Side-chain replacements in a minibinder against NinB

The target is the NinB protein.

Target sequence: MTQRIIDNEMVLQAVIGDLRQMFAESKYLRMTVKSGRTRSVDQNAISHAWYGQIARELREDDELGWKCYCKLHHGVPILRAEDDDFRGSYDAAIKGLTYEQKLKVMRLLPVSSLMTKAQLSKYLEAVQADFVGRGVMLSFPEAA

Starting binder sequence: SERARLLREIRRHAARLLLAPGMASSGRAAFMLDNFRAIAANVKLSDADDGGPSPLARRHERRHEELGFRPDLF

Backbone model:
């Protein structure tokens, strides 16, 4: 069972029915419920699914390697253009490093966590464009 | 070890960046620079131990250039 967003009565009743059926079949369930909206979690979930898909389809690198690639090539340019504190700090400490060192930096550097919702959306679109161009058909989930 | 100490420092600075979004802009810039410098130092220590560039990193860089992305942007 995947994550479900319950934002109306119809969906609530559907989830209750699904839970009853699952319990009748499994006899033991583990469930987590969080109230409130999950905007930033949804975008993070999309990016992590994409890094996994890229790793499975291109197979040149693992999921972490592709995440670091994406952060460096598509995330850093957005923050450098739109966040003066980031640009100053990045250019002073990181920009002069070699390409390999920059990829290693991406293992530790906060990028998506420093982004606004709009910036993260722009990041995901840039990642999509890059990898669709290489034949990896990344897609956004449909709105439910 | 020195790398372990740097990793703890990196985590501490990152937590300050994320937990204080209403911090004055001068404070944010200072925490960010300290964090980025600690990360760079950690990576430079790793290179001293590893002894050379990775063939995989060179392949990623070459493919990015082949796709027309500008390396001066990062």
């Amino acid at each position: 069972m995947t994550q479900r967003i319950i934002d109306n009565e119809m969906v609530l009743q559907a989830v209750i029915g699904d839970l009853r059926q699952m319990f009748a079949e499994s006899k033991y369930l583990r469930m987590t419920v969080k109230s409130g909206r999950t905007r930033s979690v949804d975008q993070n979930a999309i990016s992590h699914a994409w890094y996994g898909q890229i790793a499975r389809e291109l197979r040149e690198d693992d999921e972490l390697g592709w995440k670091c690639y994406c952060k460096l090539h598509h995330g850093v340019p957005i923050l450098r253009a739109e966040d003066d504190d980031f640009r100053g700090s990045y250019d002073a400490a990181i920009k002069g490093l070699t390409y390999e060192q920059k990829l290693k930096v991406m293992r530790l550097l906060p990028v998506s966590s420093l982004m606004t919702k709009a910036q993260l959306s722009k990041y995901l679109e840039a990642v999509q464009a890059d990898f669709v161009g290489r034949g990896v058909m990344l897609s956004f989930p449909e709105a439910a | 070890s020195e790398r372990a100490r740097l990793l703890r420092e990196i985590r501490r600075h990152a937590a300050r960046l994320l937990l204080a979004p209403g911090m004055a802009s001068s404070g944010r810039a200072a925490f960010m620079l300290d964090n980025f410098r600690a990360i760079a130092a950690n990576v430079k220590l790793s290179d001293a131990d590893d002894g050379g560039p990775s063939p995989l990193a060179r392949r990623h860089e070459r493919r990015h250039e082949e796709l027309g992305f500008r390396p001066d942007l990062f």

All structures here are computed, and the binding outcomes drawn from them are predictions rather than measurements.

The first step changes binder Leu18 to His, Glu61 to Leu and His64 to Trp. On the target, Leu18 grazes Ser113, Glu61 rests against Tyr99, and His64 hydrogen-bonds to His73. Predicted affinity holds level, so the starting design remains the current lead. His18 finds no stable partner, Leu61 still meets target Tyr99, and Trp64 lies against target His73 and His74 without the hydrogen bond, which appears replaceable.

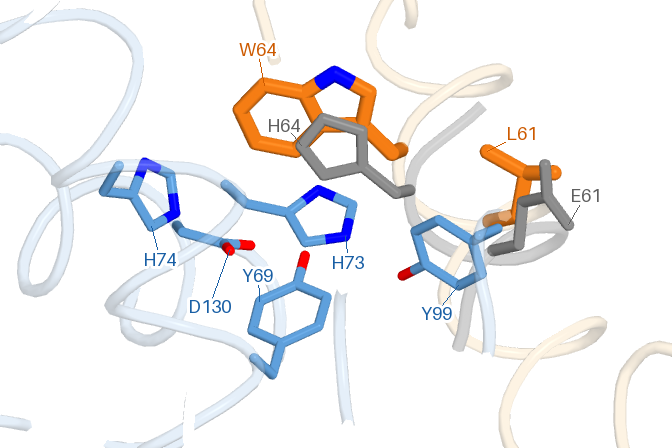
His64 to Trp and Glu61 to Leu near target His73, His74 and Tyr99, with old side chains gray, new ones orange and target residues blue. Dashes in these pictures mark polar contacts in a single prediction; the discussion ignores those that don't recur across predictions.

Step two replaces binder Asp47, which hydrogen-bonds to target Gln101 and forms a salt bridge with Lys104, with Ser. There is little change in predicted affinity. Serine only brushes those residues, suggesting that the aspartate's polar contacts bring little net benefit.

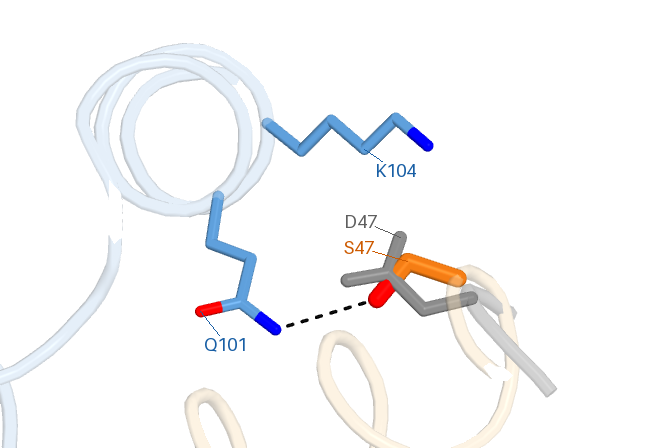
Asp47 to Ser beside target Gln101 and Lys104.

Step three combines binder Arg28 to Lys, Ala40 to Leu and Asp47 to Pro. Arg28 forms salt bridges with target Asp83 and Asp85, Ala40 skims target Ala93, Ile94 and Leu97, and Asp47 engages target Gln101 and Lys104. Predicted affinity falls sharply, and the binder cannot be placed reliably. Proline may disrupt the second helix, or leucine may crowd the interface, but no single cause is isolated.

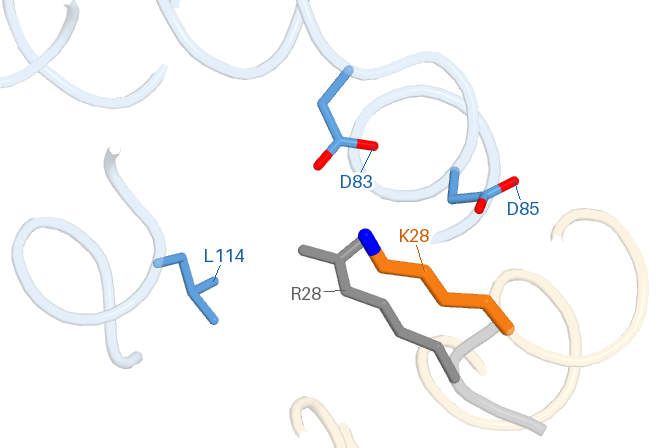
Arg28 to Lys with target Asp83, Asp85 and Leu114.

Step four changes binder Phe36 to Tyr, Lys44 to Arg and Arg63 to Glu. Phe36 sits among target Phe86, Ser89, Tyr90, Ile94, Leu109 and Pro110, while Lys44 lightly touches target Leu97 and Gln101, and Arg63 grazes target Arg134. Predicted affinity stays about the same. Tyrosine keeps all the ring's partners except Pro110, so this largely hydrophobic pocket seems to accept either aromatic residue. Glu63 lands near the like charge of target Glu60.

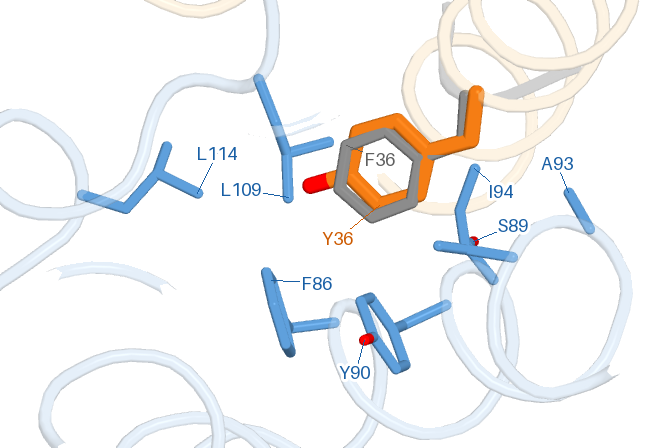
Phe36 to Tyr among target Phe86, Tyr90, Ile94 and Leu109.

In step five, the binder replacements are Asp50 to Gln, Phe69 to Asn and Leu73 to Tyr. Asp50 pairs with target Lys104, Phe69 contacts target His74 and Asp130, and Leu73 meets target Pro77 and makes a backbone hydrogen bond to Arg80. Predicted affinity is essentially unchanged. Gln50 hydrogen-bonds to Lys104 and Tyr73 retains only Pro77, while Asn69 disengages. A new hydrogen bond from binder Arg59 to the backbone of target Glu60 may offset the losses.

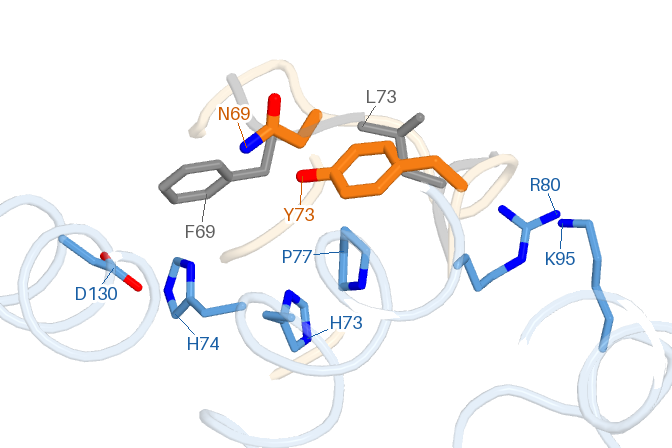
Leu73 to Tyr and Phe69 to Asn near target His74, Pro77, Arg80 and Asp130.

Step six changes binder His60 to Ile in the third helix, where the histidine hydrogen-bonds to target Asp61 and nestles against Trp66, Tyr69 and Tyr99. Predicted affinity hardly moves. Isoleucine keeps both tyrosines and binder Leu56 picks up Trp66, so nonpolar packing may substitute for the lost bond.

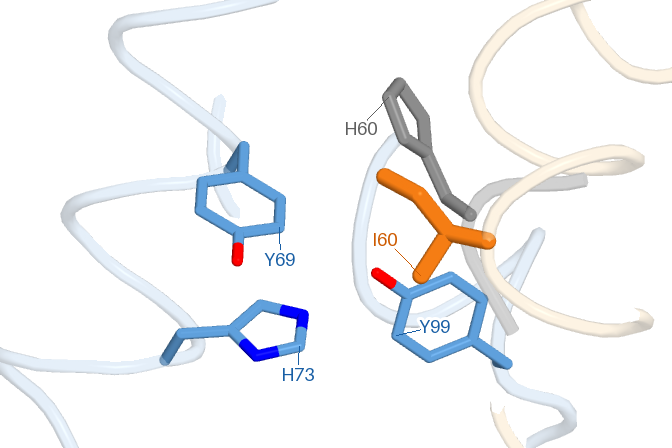
His60 to Ile near target Tyr69 and Tyr99, with the old binder overlaid on the new pose.

Step seven, binder Ser25 to Lys, alters a loop residue in faint contact with target Asp85. Predicted affinity remains level. Despite its complementary charge, lysine makes no lasting contact, probably because it sits too far out.

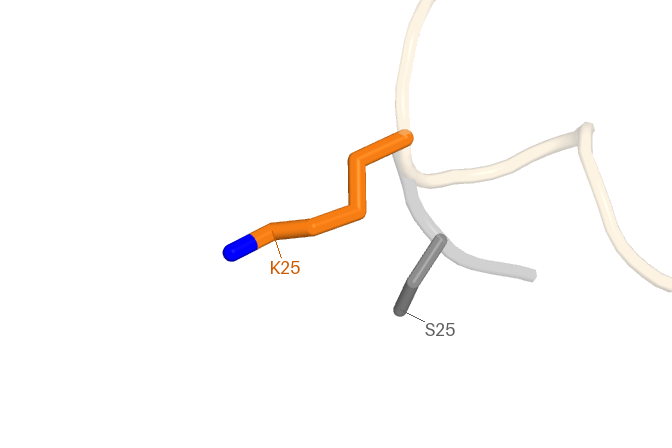
Ser25 to Lys, with no target residue near enough to draw.

Step eight changes binder Leu56, which leans on target Asp61, to Pro. No appreciable shift in predicted affinity follows. Proline only grazes target Glu100, and the links from binder Asp50 to target Lys104 and binder Ser54 to Glu100 disappear. Proline is often tolerated near the start of a helix, which may apply here.

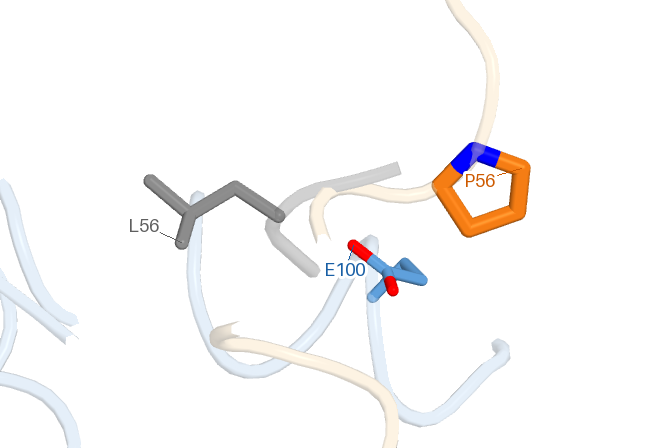
Leu56 to Pro near target Glu100, with the old binder overlaid on the new pose.

Step nine is binder Leu67 to Asp, at a site just reaching target Asp130 and Arg134. Predicted affinity holds steady. Aspartate forms no persistent contact, consistent with a peripheral position.

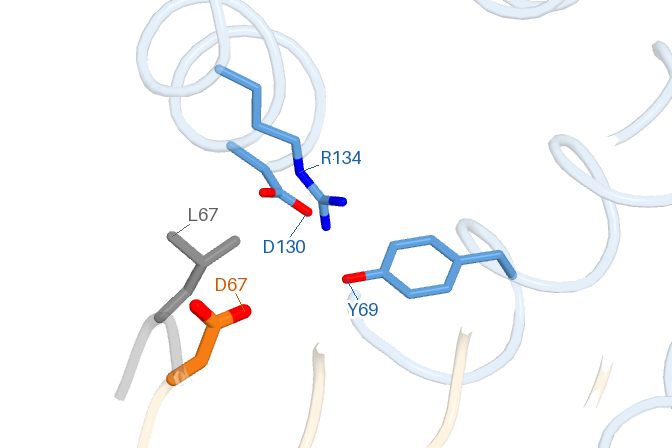
Leu67 to Asp with target Tyr69, Asp130 and Arg134.

Step ten changes binder Ser46 to Val in the second helix, where serine brushes target Lys104. Predicted affinity rises sharply, and this variant becomes the current lead. Valine packs against Lys104, plausibly along its hydrocarbon stem. The first helix also engages, with binder Ile10, Leu18 and Pro21 meeting target Leu108, Pro110 and Leu114, respectively, although binder Met32 and Phe36 lose some contacts. The gain may reflect both local packing and a reseating of the helices.

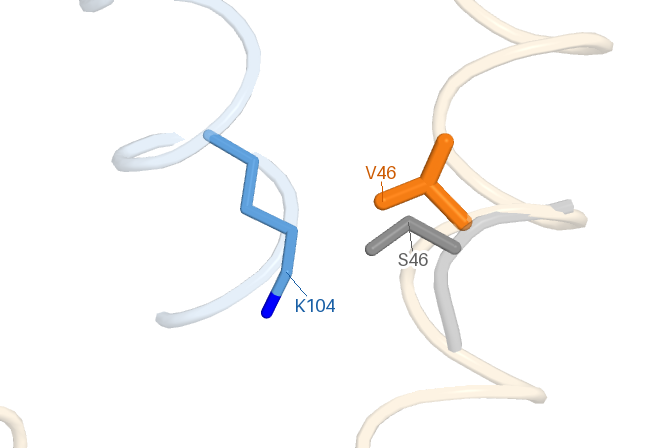
Ser46 to Val beside target Lys104.

Step eleven combines binder Ala40 to Thr, Val43 to Thr and Ser54 to His. In the current lead, Ala40 contacts target Leu97, Val43 fits against target Gln101, Lys104 and Val105, and Ser54 has a backbone hydrogen bond to target Glu100. The result is a large fall in predicted affinity. Thr40 gains a hydrogen bond to the backbone of target Ala93, but Thr43 loses Gln101 and His54 loses the Glu100 bond. Burying hydroxyl groups on a mostly nonpolar surface may be costly, though the loop replacement could also contribute.

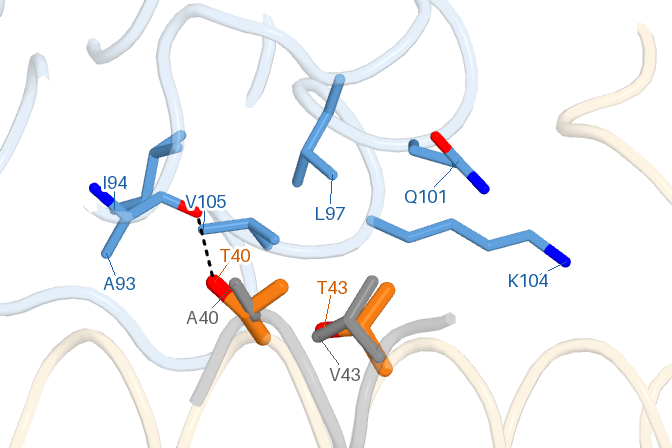
Val43 to Thr and Ala40 to Thr near target Ala93, Leu97, Gln101 and Val105.

Step twelve changes binder Phe36 to Lys, Arg37 to Leu and Phe69 to His. Phe36 fills its hydrophobic pocket, Arg37 skims target Ala93, and Phe69 rests on target His74 and Asp130. Predicted affinity falls steeply, and no dependable binding arrangement emerges. Putting a charge in the pocket is the likeliest cause, although that replacement is not tested alone.

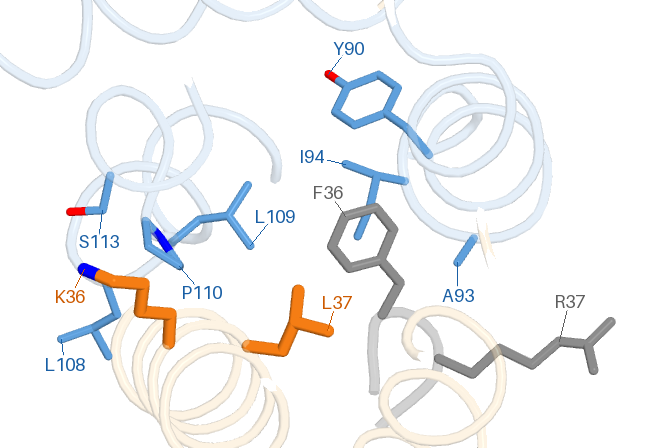
Phe36 to Lys and Arg37 to Leu near target Tyr90, Ala93, Ile94 and Leu109, with the variant overlaid on the earlier pose.

Step thirteen brings binder Asp47 to Ser, Leu56 to Thr and His64 to Ser. Asp47 engages target Gln101 and Lys104 but now also lies near negatively charged Glu100. Leu56 touches target Glu60 and Asp61, and His64 hydrogen-bonds to target Tyr69 and His73. Predicted affinity rises, and all three replacements join Val46 in the current lead. Ser47 hydrogen-bonds to Glu100, Thr56 keeps Asp61, and Ser64 scarcely reaches His73. Relief of repulsion could explain why Ser47, neutral in step two, might help here. However, binder Asp50 now approaches Glu100, and the three effects cannot be separated.

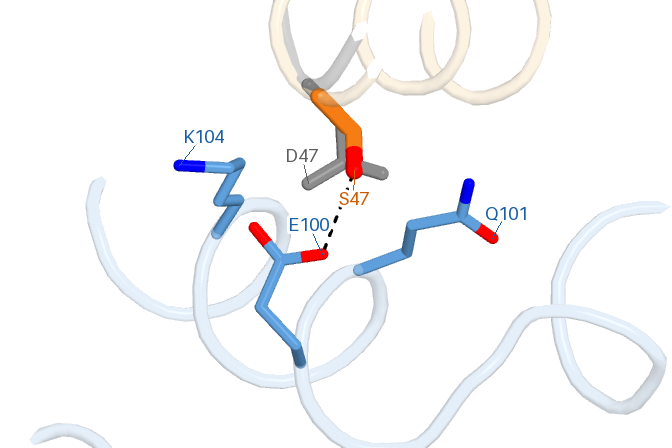
Asp47 to Ser with target Glu100, Gln101 and Lys104.

Step fourteen changes binder Ala14 to Lys, Ala29 to Ile and Phe36 to Leu. The alanines contact target Leu108 and Asp85, respectively, and Phe36 occupies the pocket. Predicted affinity falls by a wide margin. Lys14 and Ile29 keep their partners and add others, whereas Leu36 loses target Phe86, Tyr90 and Leu109, and binder Val46 leaves target Lys104. An underfilled pocket is a plausible explanation.

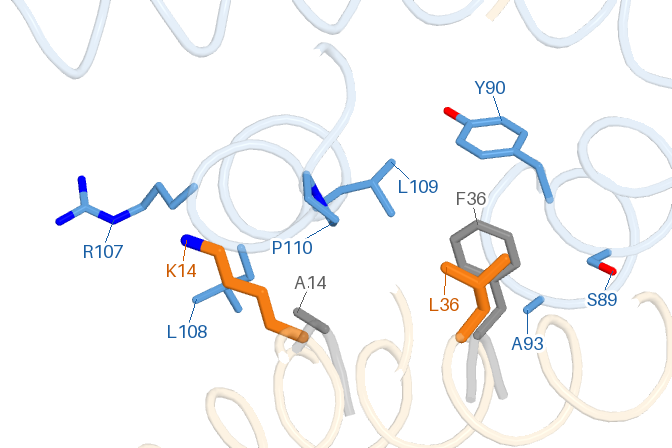
Phe36 to Leu and Ala14 to Lys near target Ser89, Tyr90, Leu108 and Pro110.

Step fifteen combines binder Met32 to Leu, Glu61 to Gln and Phe69 to Leu. Met32 lies against target Asp85 and Phe86, Glu61 against target Tyr99, and Phe69 against target His73, His74 and Asp130. Predicted affinity falls. Gln61 preserves its contact, but Leu32 keeps only Asp85 and Leu69 only His73. Since Asn69 is tolerated in step five, the loss at position 32 is the more likely cause, though the backgrounds differ.

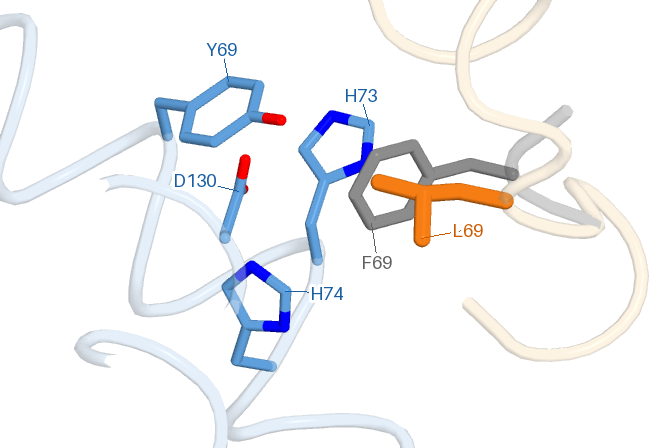
Phe69 to Leu near target His73, His74 and Asp130.

Step sixteen changes binder Ala57, which sits against target Glu100, to Leu. Predicted affinity falls sharply. Leucine additionally reaches target Leu103, yet binder Ile10 and Ala14 lose target Leu108 as other contacts rearrange. The larger side chain may push the binder out of its preferred seating.

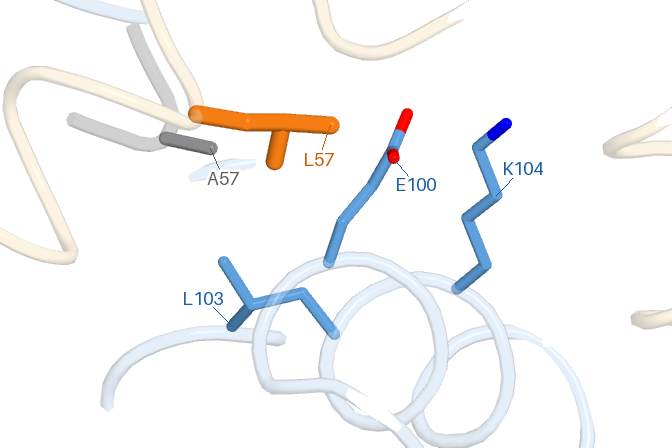
Ala57 to Leu beside target Glu100, Leu103 and Lys104.

The best design overall comes from step thirteen and carries Ser46 to Val, Asp47 to Ser, Leu56 to Thr and His64 to Ser. Its predicted affinity is far above that of the start, and its interface is modelled with confidence.

Final binder sequence: SERARLLREIRRHAARLLLAPGMASSGRAAFMLDNFRAIAANVKLVSADDGGPSPTARRHERRSEELGFRPDLF

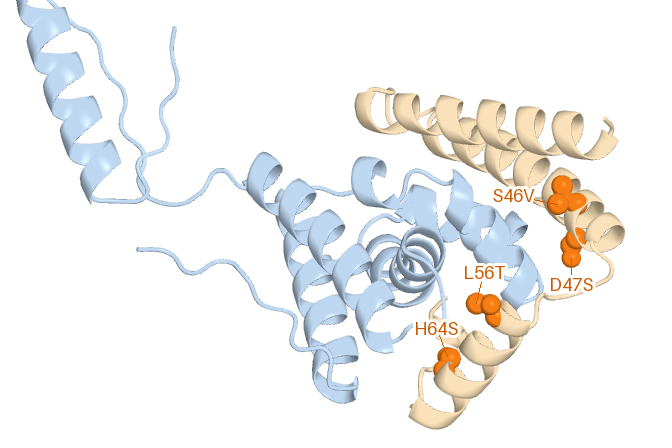
The final complex, with the target pale blue, the binder pale orange and side chains that differ from the start as orange spheres.

Against NinB, the predictions favor an aromatic residue at binder position 36, in the pocket lined by target Phe86, Tyr90, Ile94 and Leu109, and valine at 46 against target Lys104, the only gain traced to a single replacement. Evidence from combined replacements also supports keeping binder Arg28 by the target's Asp83 and Asp85, Met32 against target Phe86, and compact nonpolar residues at 40 and 43, along with small polar residues at 47, 56 and 64 as a set. Binder Phe74 packs extensively around target His73, Pro77 and Tyr99, but its importance is untested. Binder positions 25, 60 and 67 tolerate the replacements tried. The predictions disfavor bulk at 57 and, less certainly, a charged or smaller side chain at 36, hydroxyl groups at 40 and 43, and proline at 47.